The target is a GNAT superfamily N-acetyltransferase from Actinomycetes, or possibly one domain of it. Its site centres on a largely nonpolar loop, flanked by a helix and a strand. The binder is a nanobody.

Target sequence: MSDIKIRRTVETDIPTVLKMGDDAVSWLVSQGRTGQWGEKPWTGNQAITQKMHARLTTCEFYLAEIDGEPAGALAVSREAQPYVAVAEEPELYVQFLITAGAFRGHGVGARLLAHARERAEAWGVAQVRVDCYAGDDRKLVAFYVSQGFAPIETFTVGEKNWPGQLLGYRL

Starting nanobody: EVQLVESGGGLVQPGGSLTLSCAASGFTLSLYDVAWYRQAPGKKRELVAFISTEDNTRYMDSVKGRFTISRDNAKNSVYLQMNSLRAEDTAVYYCAAKGLYKGHRSWGQGTLVTVSS

Predicted structure:
Amino acid sequence: MSDIKIRRTVETDIPTVLKMGDDAVSWLVSQGRTGQWGEKPWTGNQAITQKMHARLTTCEFYLAEIDGEPAGALAVSREAQPYVAVAEEPELYVQFLITAGAFRGHGVGARLLAHARERAEAWGVAQVRVDCYAGDDRKLVAFYVSQGFAPIETFTVGEKNWPGQLLGYRL
Amino acid sequence: EVQLVESGGGLVQPGGSLTLSCAASGFTLSLYDVAWYRQAPGKKRELVAFISTEDNTRYMDSVKGRFTISRDNAKNSVYLQMNSLRAEDTAVYYCAAKGLYKGHRSWGQGTLVTVSS
Repeated sequence: MSDIKIRRTVETDIPTVLKMGDDAVSWLVSQGRTGQWGEKPWTGNQAITQKMHARLTTCEFYLAEIDGEPAGALAVSREAQPYVAVAEEPELYVQFLITAGAFRGHGVGARLLAHARERAEAWGVAQVRVDCYAGDDRKLVAFYVSQGFAPIETFTVGEKNWPGQLLGYRL
Repeated sequence: EVQLVESGGGLVQPGGSLTLSCAASGFTLSLYDVAWYRQAPGKKRELVAFISTEDNTRYMDSVKGRFTISRDNAKNSVYLQMNSLRAEDTAVYYCAAKGLYKGHRSWGQGTLVTVSS
């Protein structure tokens, strides 16, 4: 069982996080799954790069490592994405969660969500919320449900009706 | 100081139309995700419509096809065109903006929409 270590993300880690996205998009495309993140790499995309840099100051932004190798990333904040319902109680919102394809099956996603719940307890909030892509036979939704999250509502975004699912975990 | 001001609310008959506007001062709204929320008496504040900095939109199911959110960067404003209004659309409507480098949303003070025959 691999030892997963979590630390704060720093600015010099941003290219590494972008590379995780590049590899994830490439893998999804290889599976015929272009609905979640499209087909374009993240590295060199100015909007995605700016968003990652902004997370250094607007979120608690974490990097997971296995034997010094980047395995995943997590960004959490006190306010939800503006396209979902406002929480009625204080929350930790998972703004970003990615796992490196090289570490599939190592439990990195579950470990990062456990970290988010630990941070939510430290913040003294009532819940953790997250939204995810609800396509691809709801595989991501099933993952969050397996981690104790309950579905709250579905939604769509944009002209192509990107399917989303909002989920919550009560502390 | 960053401010959002909603306007365009009022009394309208069922089936009527209104255009709400959200004007920003103290910042460039084109750099912000913007949403309209509404709150009826005794109910929670709910998302009505959303527009990203890249003009991707979202609508709650009950308003889809009747409401349109749009952005006019030259006027530093976002609009909500509301058509085929129904009694259940009666609420105070709030504009909220979320900037890339902001940890919190900026909210307007709200504008009242009353749909009554």

All structures and binding effects here are predicted by computation, and none is measured. Numbering runs sequentially along each chain and follows no antibody scheme. Each design makes one or two swaps in the reference, the best nanobody up to that point.

## Design 1: K102E

Binder K102, in CDR3, only grazes T58 on the target helix. With K102E in place, predicted binding rises, and this design becomes the reference. The glutamate makes the same glancing contact, so direct interactions do not explain the gain, though a better overall charge balance might.

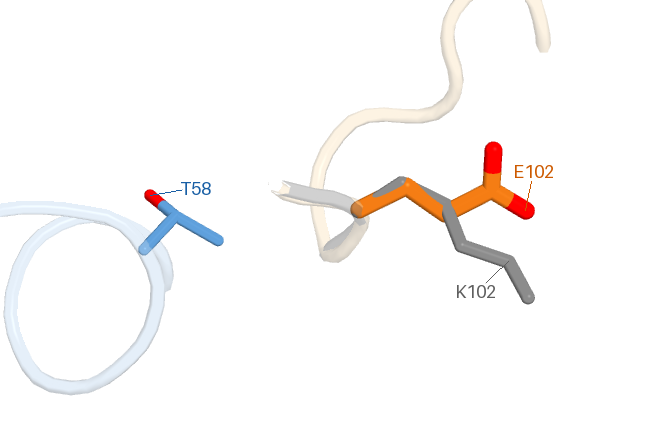
K102E beside target T58, with the old side chain gray, the new one orange and the target blue. Dashes in these pictures mark polar contacts in a single prediction; the description keeps to bonds found in a majority of the models.

## Design 2: L100W

Binder L100, in CDR3, rests against Q50, K51 and A54 of the target helix. L100W is predicted to make the binder inferior to the reference, so leucine stays. Tryptophan keeps target Q50 and K51 and reaches A47, but leaves A54. Its broad ring probably cannot settle where leucine does.

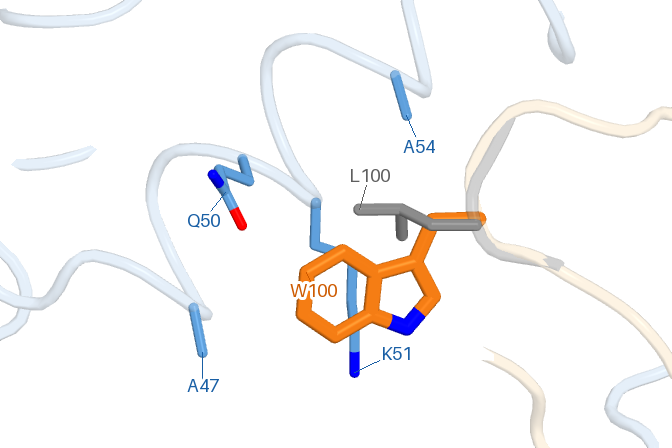
L100W with target A47, Q50, K51 and A54.

## Design 3: D33F

Binder D33, in CDR1, lies against P82 of the target loop. D33F seems to hurt computed binding and is dropped. Phenylalanine touches the same proline, so the contacts offer no clear cause. Aromatic rings often pair well with proline, but this position may lack room for one.

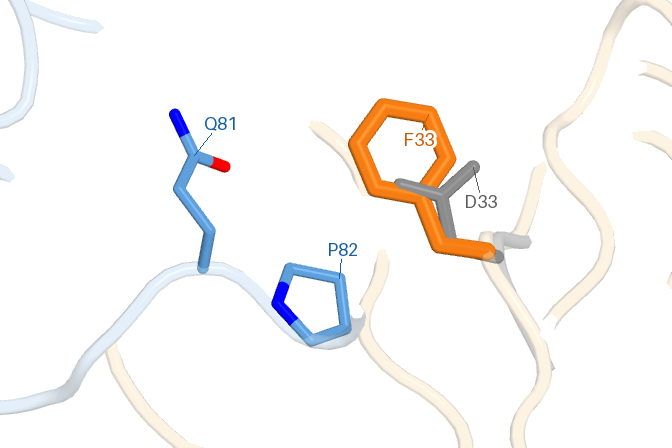
D33F with target Q81 and P82.

## Design 4: R105T

Binder R105, in CDR3, holds target E79 through a salt bridge and a hydrogen bond from its own backbone. With R105T in place, modelled binding falls, and arginine is retained. Threonine keeps the backbone bond and adds a side-chain hydrogen bond to E79. Binder A35 and K98 gain contact with target P82, while binder H104 stops packing against E79. A neutral hydroxyl appears to be an incomplete substitute for the charge pair.

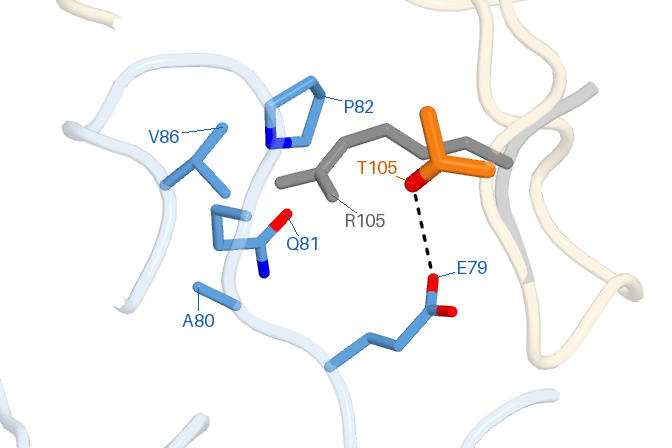
R105T with target E79, A80, Q81, P82 and V86.

## Design 5: T57S and R105W

Binder T57, in CDR2, shares a backbone-to-backbone hydrogen bond with target G158, while binder R105 pairs with target E79. Together, T57S and R105W are predicted to leave the binder far inferior to the reference, and neither is kept. No reliable bound arrangement emerges. Loss of the salt bridge is a plausible cause, but the effects of the two swaps cannot be separated.

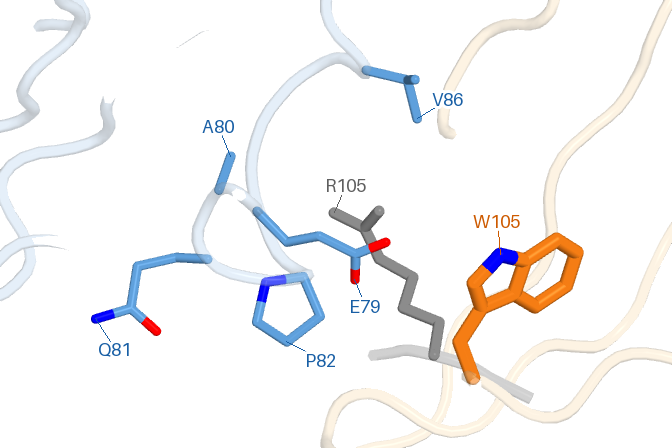
R105W, laid onto the reference pose, with target E79, A80, Q81, P82 and V86.

## Design 6: G103P

Binder G103, in CDR3, makes only faint contact with target T58 and E79. G103P seems to help predicted binding and is carried forward. Proline packs against target T58, and binder K98 gains contact with target P82. The ring presumably supplies nonpolar surface that glycine lacks, and it may also stiffen the loop.

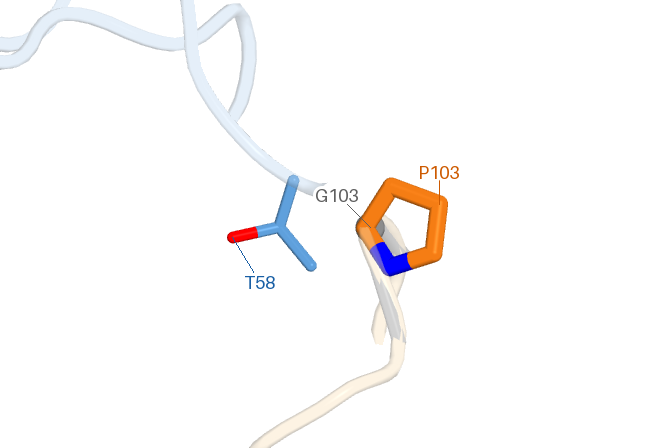
G103P beside target T58.

## Design 7: P103L

Binder P103 now sits against target T58. With P103L in place, computed binding stays about level, and the reference keeps proline. Leucine covers the same threonine, which suggests that nonpolar contact matters more here than proline's rigidity.

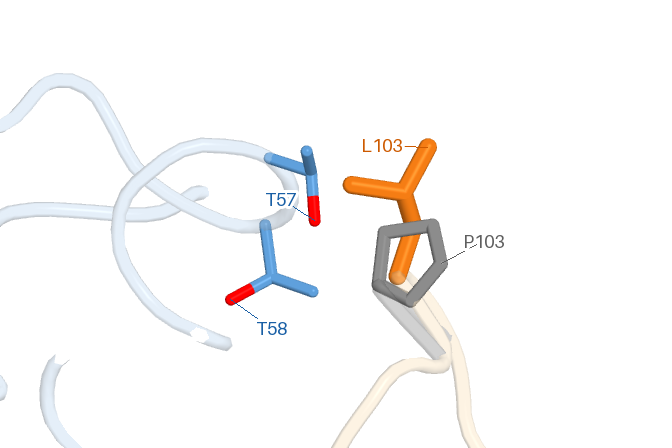
P103L with target T57 and T58.

## Design 8: F50M and N56F

In CDR2, binder F50 leans on target P82 and Y83, and binder N56 brushes target V157 and G158. F50M with N56F is expected to make the binder far inferior to the reference, so both are discarded. The nanobody cannot be placed on the target with confidence, leaving no contacts to show which swap is responsible or why.

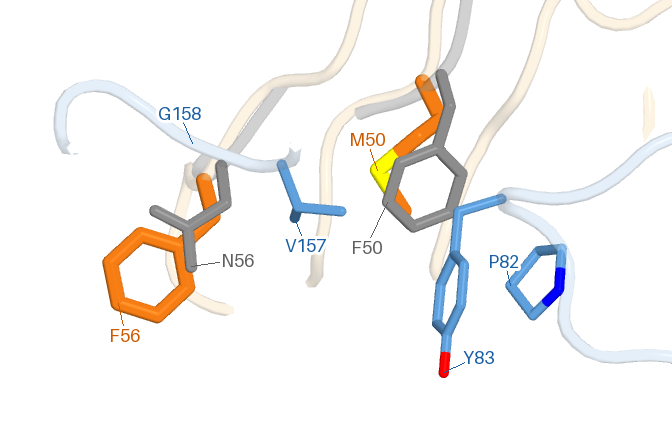
F50M and N56F with target P82, Y83, V157 and G158.

## Design 9: Y101A and R105K

Binder Y101, in CDR3, covers target A54, while binder R105 bonds to target E79 and now also the backbone of A80. Y101A with R105K seems to hurt modelled binding severely, and the reference stands. The bound geometry is uncertain. Alanine removes a ring, and lysine keeps the charge without arginine's spread of hydrogen-bond donors, so either could contribute.

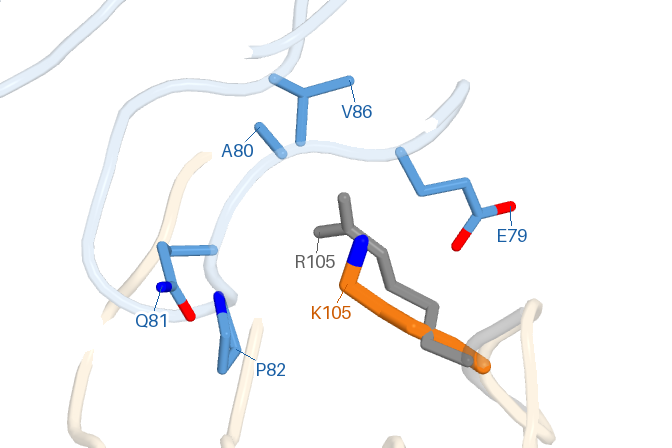
R105K with target E79, A80, Q81, P82 and V86.

## Design 10: R105S

Here binder R105, the partner of target E79 and A80, changes alone. With R105S in place, predicted binding falls steeply, and the swap is rejected. There is no dependable model of the complex, but a short, neutral serine presumably replaces neither the charge nor the reach of arginine.

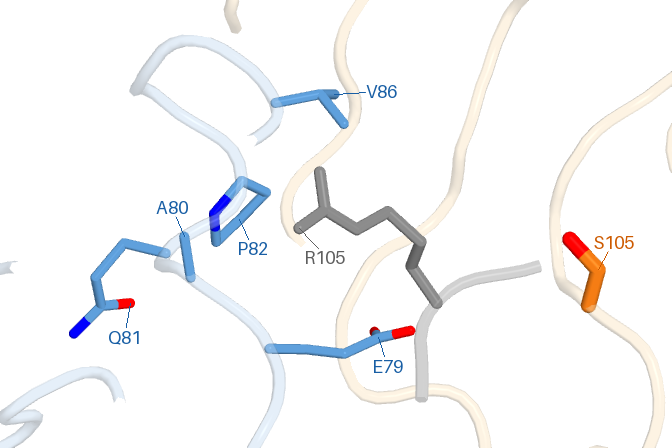
R105S, laid onto the reference pose, with target E79, A80, Q81, P82 and V86.

## Design 11: F50V and N56L

Binder F50 contacts target P82 and Y83, while binder N56 lies at the fringe of target V157 and G158. F50V with N56L is predicted to make the binder superior to the reference, and both are carried forward.

Valine keeps only Y83, and leucine remains as peripheral as asparagine. Binder Y37 moves its hydrogen bond from the backbone of target P82 to that of V86, binder L47 gains target A85, and binder R105 bonds to the backbone of target Q81. A compact residue at position 50 may let the target loop settle against the framework, although neither swap can be credited alone.

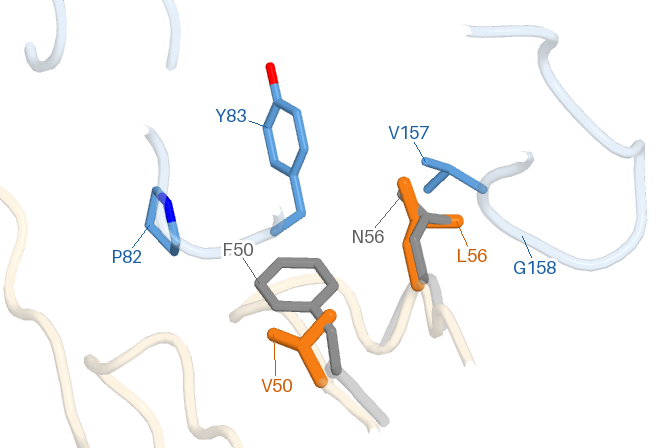
F50V and N56L with target P82, Y83, V157 and G158.

## Design 12: Y101H

Binder Y101 lies over A54 of the target helix. Y101H appears to hurt computed binding, so tyrosine stays. Histidine still meets A54, but binder R105 loses its backbone hydrogen bond to target E79. The smaller, more polar ring may support the CDR3 conformation less well.

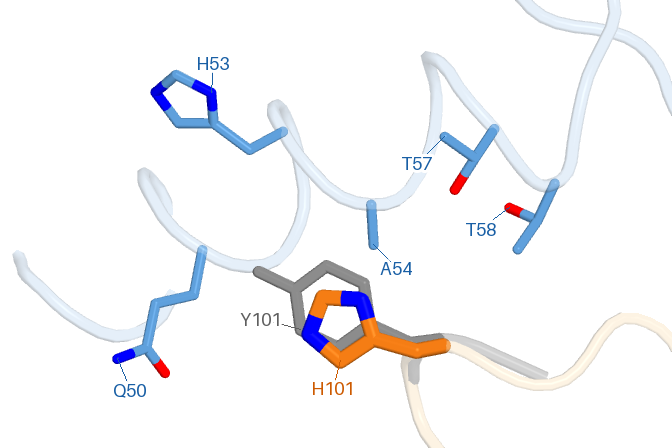
Y101H with target Q50, H53, A54, T57 and T58.

## Design 13: Y101S

The same binder tyrosine, resting on target A54, becomes serine. With Y101S in place, predicted binding falls sharply, and the reference is unchanged. Serine scarcely reaches target A54 and T58, and the backbone bond from binder R105 to target E79 again disappears. A large ring likely both covers the helix and helps position CDR3.

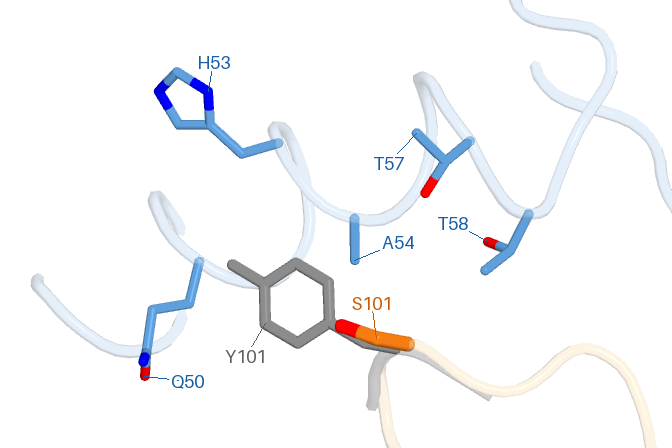
Y101S with target Q50, H53, A54, T57 and T58.

## Design 14: R58I and H104K

Binder R58, in CDR2, forms a salt bridge with target E153, lies against F155 and hydrogen-bonds to the backbone of Y83. Binder H104, in CDR3, touches and hydrogen-bonds to target E79. In predicted binding, R58I with H104K makes the binder far inferior to the reference, and neither is kept.

Isoleucine packs against target Y83 and V157, and lysine against E79, but the polar bonds at both positions vanish. Binder Y37 and L47 also lose interactions with the target loop. These losses probably outweigh the few contacts gained, though each swap's share is unknown.

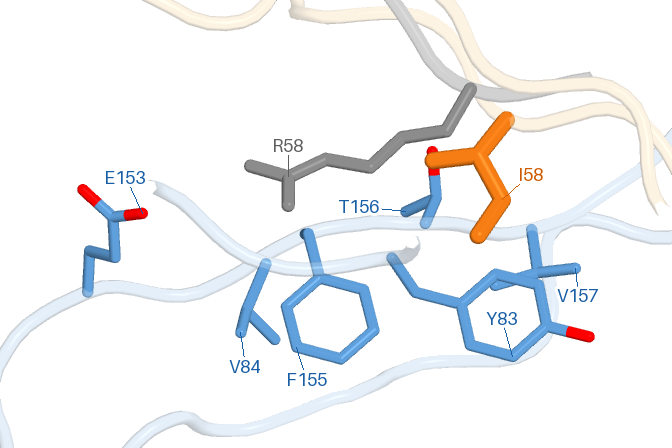
R58I with target Y83, V84, E153, F155, T156 and V157.

## Design 15: L100K

Binder L100 nestles among target Q50, K51 and A54. L100K seems to hurt modelled binding and is set aside. Lysine keeps Q50 and A54 and hydrogen-bonds to Q50, but loses K51. Repulsion between the two lysines may contribute, and leucine's compact nonpolar shape probably suits this patch better.

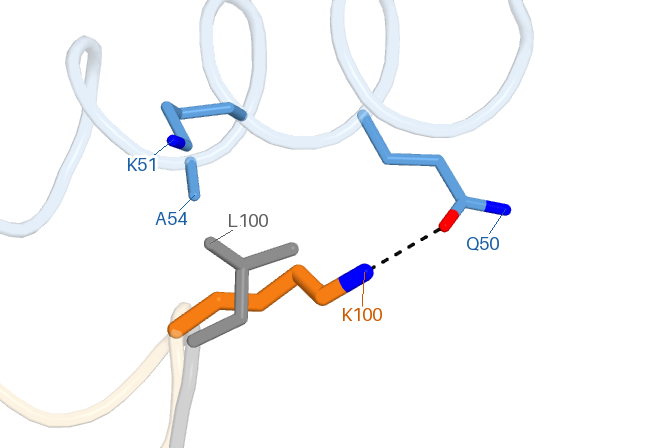
L100K with target Q50, K51 and A54.

## Design 16: R105S in a new context

Binder R105 now engages target E79, the backbones of A80, Q81 and V84, and the surface of V86. With R105S in place, computed binding again falls steeply, so arginine remains. No trustworthy placement results. The swaps adopted at positions 50 and 56 apparently cannot compensate for losing this network.

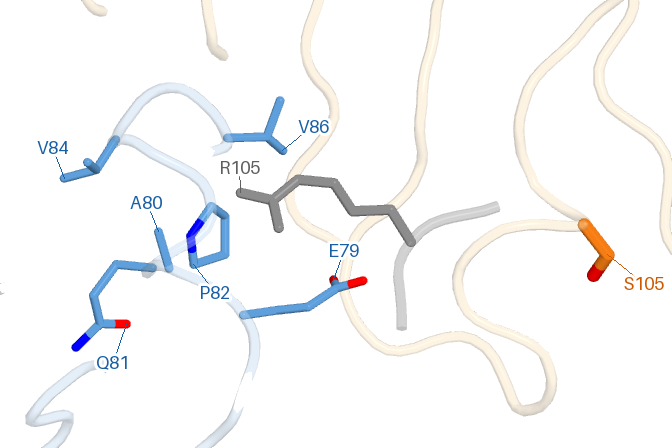
R105S, laid onto the reference pose, with target E79, A80, Q81, P82, V84 and V86.

## Design 17: D33T

Binder D33 still abuts target P82. D33T is predicted to make the binder superior to the reference and is adopted. Threonine keeps the proline contact, while binder L47 loses target Y83, so added contacts do not explain the gain. Threonine may avoid the cost of burying a charge against proline, without the bulk of phenylalanine.

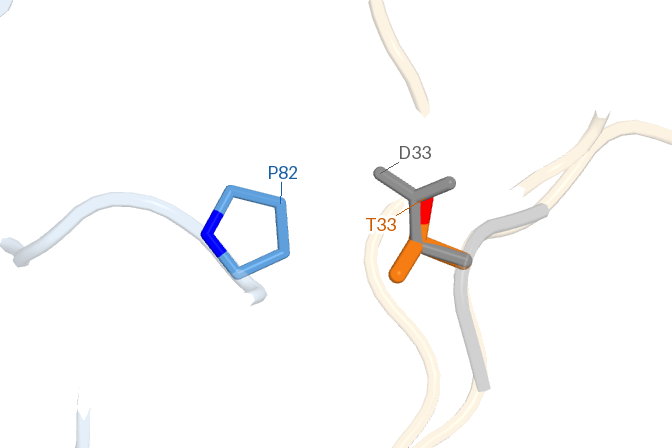
D33T beside target P82.

## Design 18: R58Q

Binder R58 links the backbone of target Y83 to E153 and F155 on the strand. R58Q seems to hurt predicted binding greatly and is dropped. Glutamine preserves the hydrogen bond and touches target Y83, F155, T156 and V157, but forms no salt bridge. Binder Y37 and L47 lose target A85, and the Y37 hydrogen bond returns to target P82. The charge pair likely matters more than the added packing.

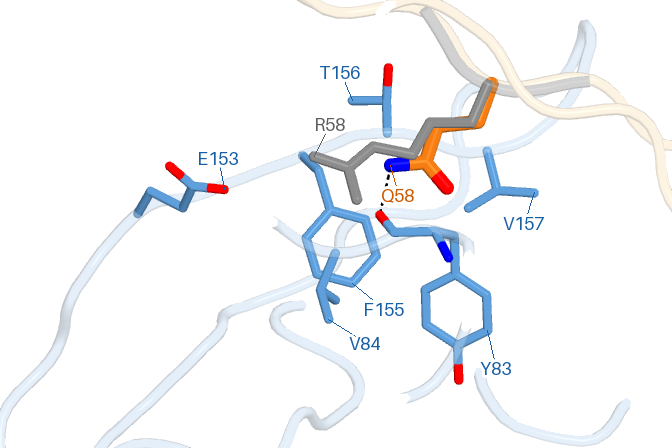
R58Q with target Y83, V84, E153, F155, T156 and V157.

## What the target favors

Design 17 is the best overall. It carries D33T, F50V, N56L, K102E and G103P, and is predicted to bind far better than the starting nanobody.

Final sequence: EVQLVESGGGLVQPGGSLTLSCAASGFTLSLYTVAWYRQAPGKKRELVAVISTEDLTRYMDSVKGRFTISRDNAKNSVYLQMNSLRAEDTAVYYCAAKGLYEPHRSWGQGTLVTVSS

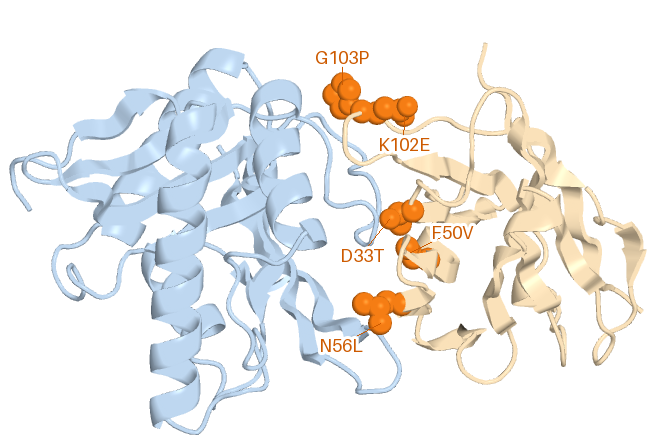
The final complex, with the target pale blue, the binder pale orange and side chains that differ from the start as orange spheres.

The predictions favor two arginine anchors on the binder: R105 for target E79 and the adjoining loop backbone, and R58 for target E153 and the backbone of Y83. Binder framework residues Y37, L47 and W107 cover the target's nonpolar stretch from V84 to V86, although no swap tests them.

Along the target helix, the favored binder residues are leucine at 100, tyrosine at 101, glutamate over lysine at 102, and proline or leucine at 103. Against target P82, a small, neutral threonine is preferred at 33, and valine at 50 is favored together with leucine at 56.

The predictions argue against replacing either arginine, shrinking Y101, putting tryptophan or lysine at 100, placing phenylalanine at 33, or combining methionine at 50 with phenylalanine at 56.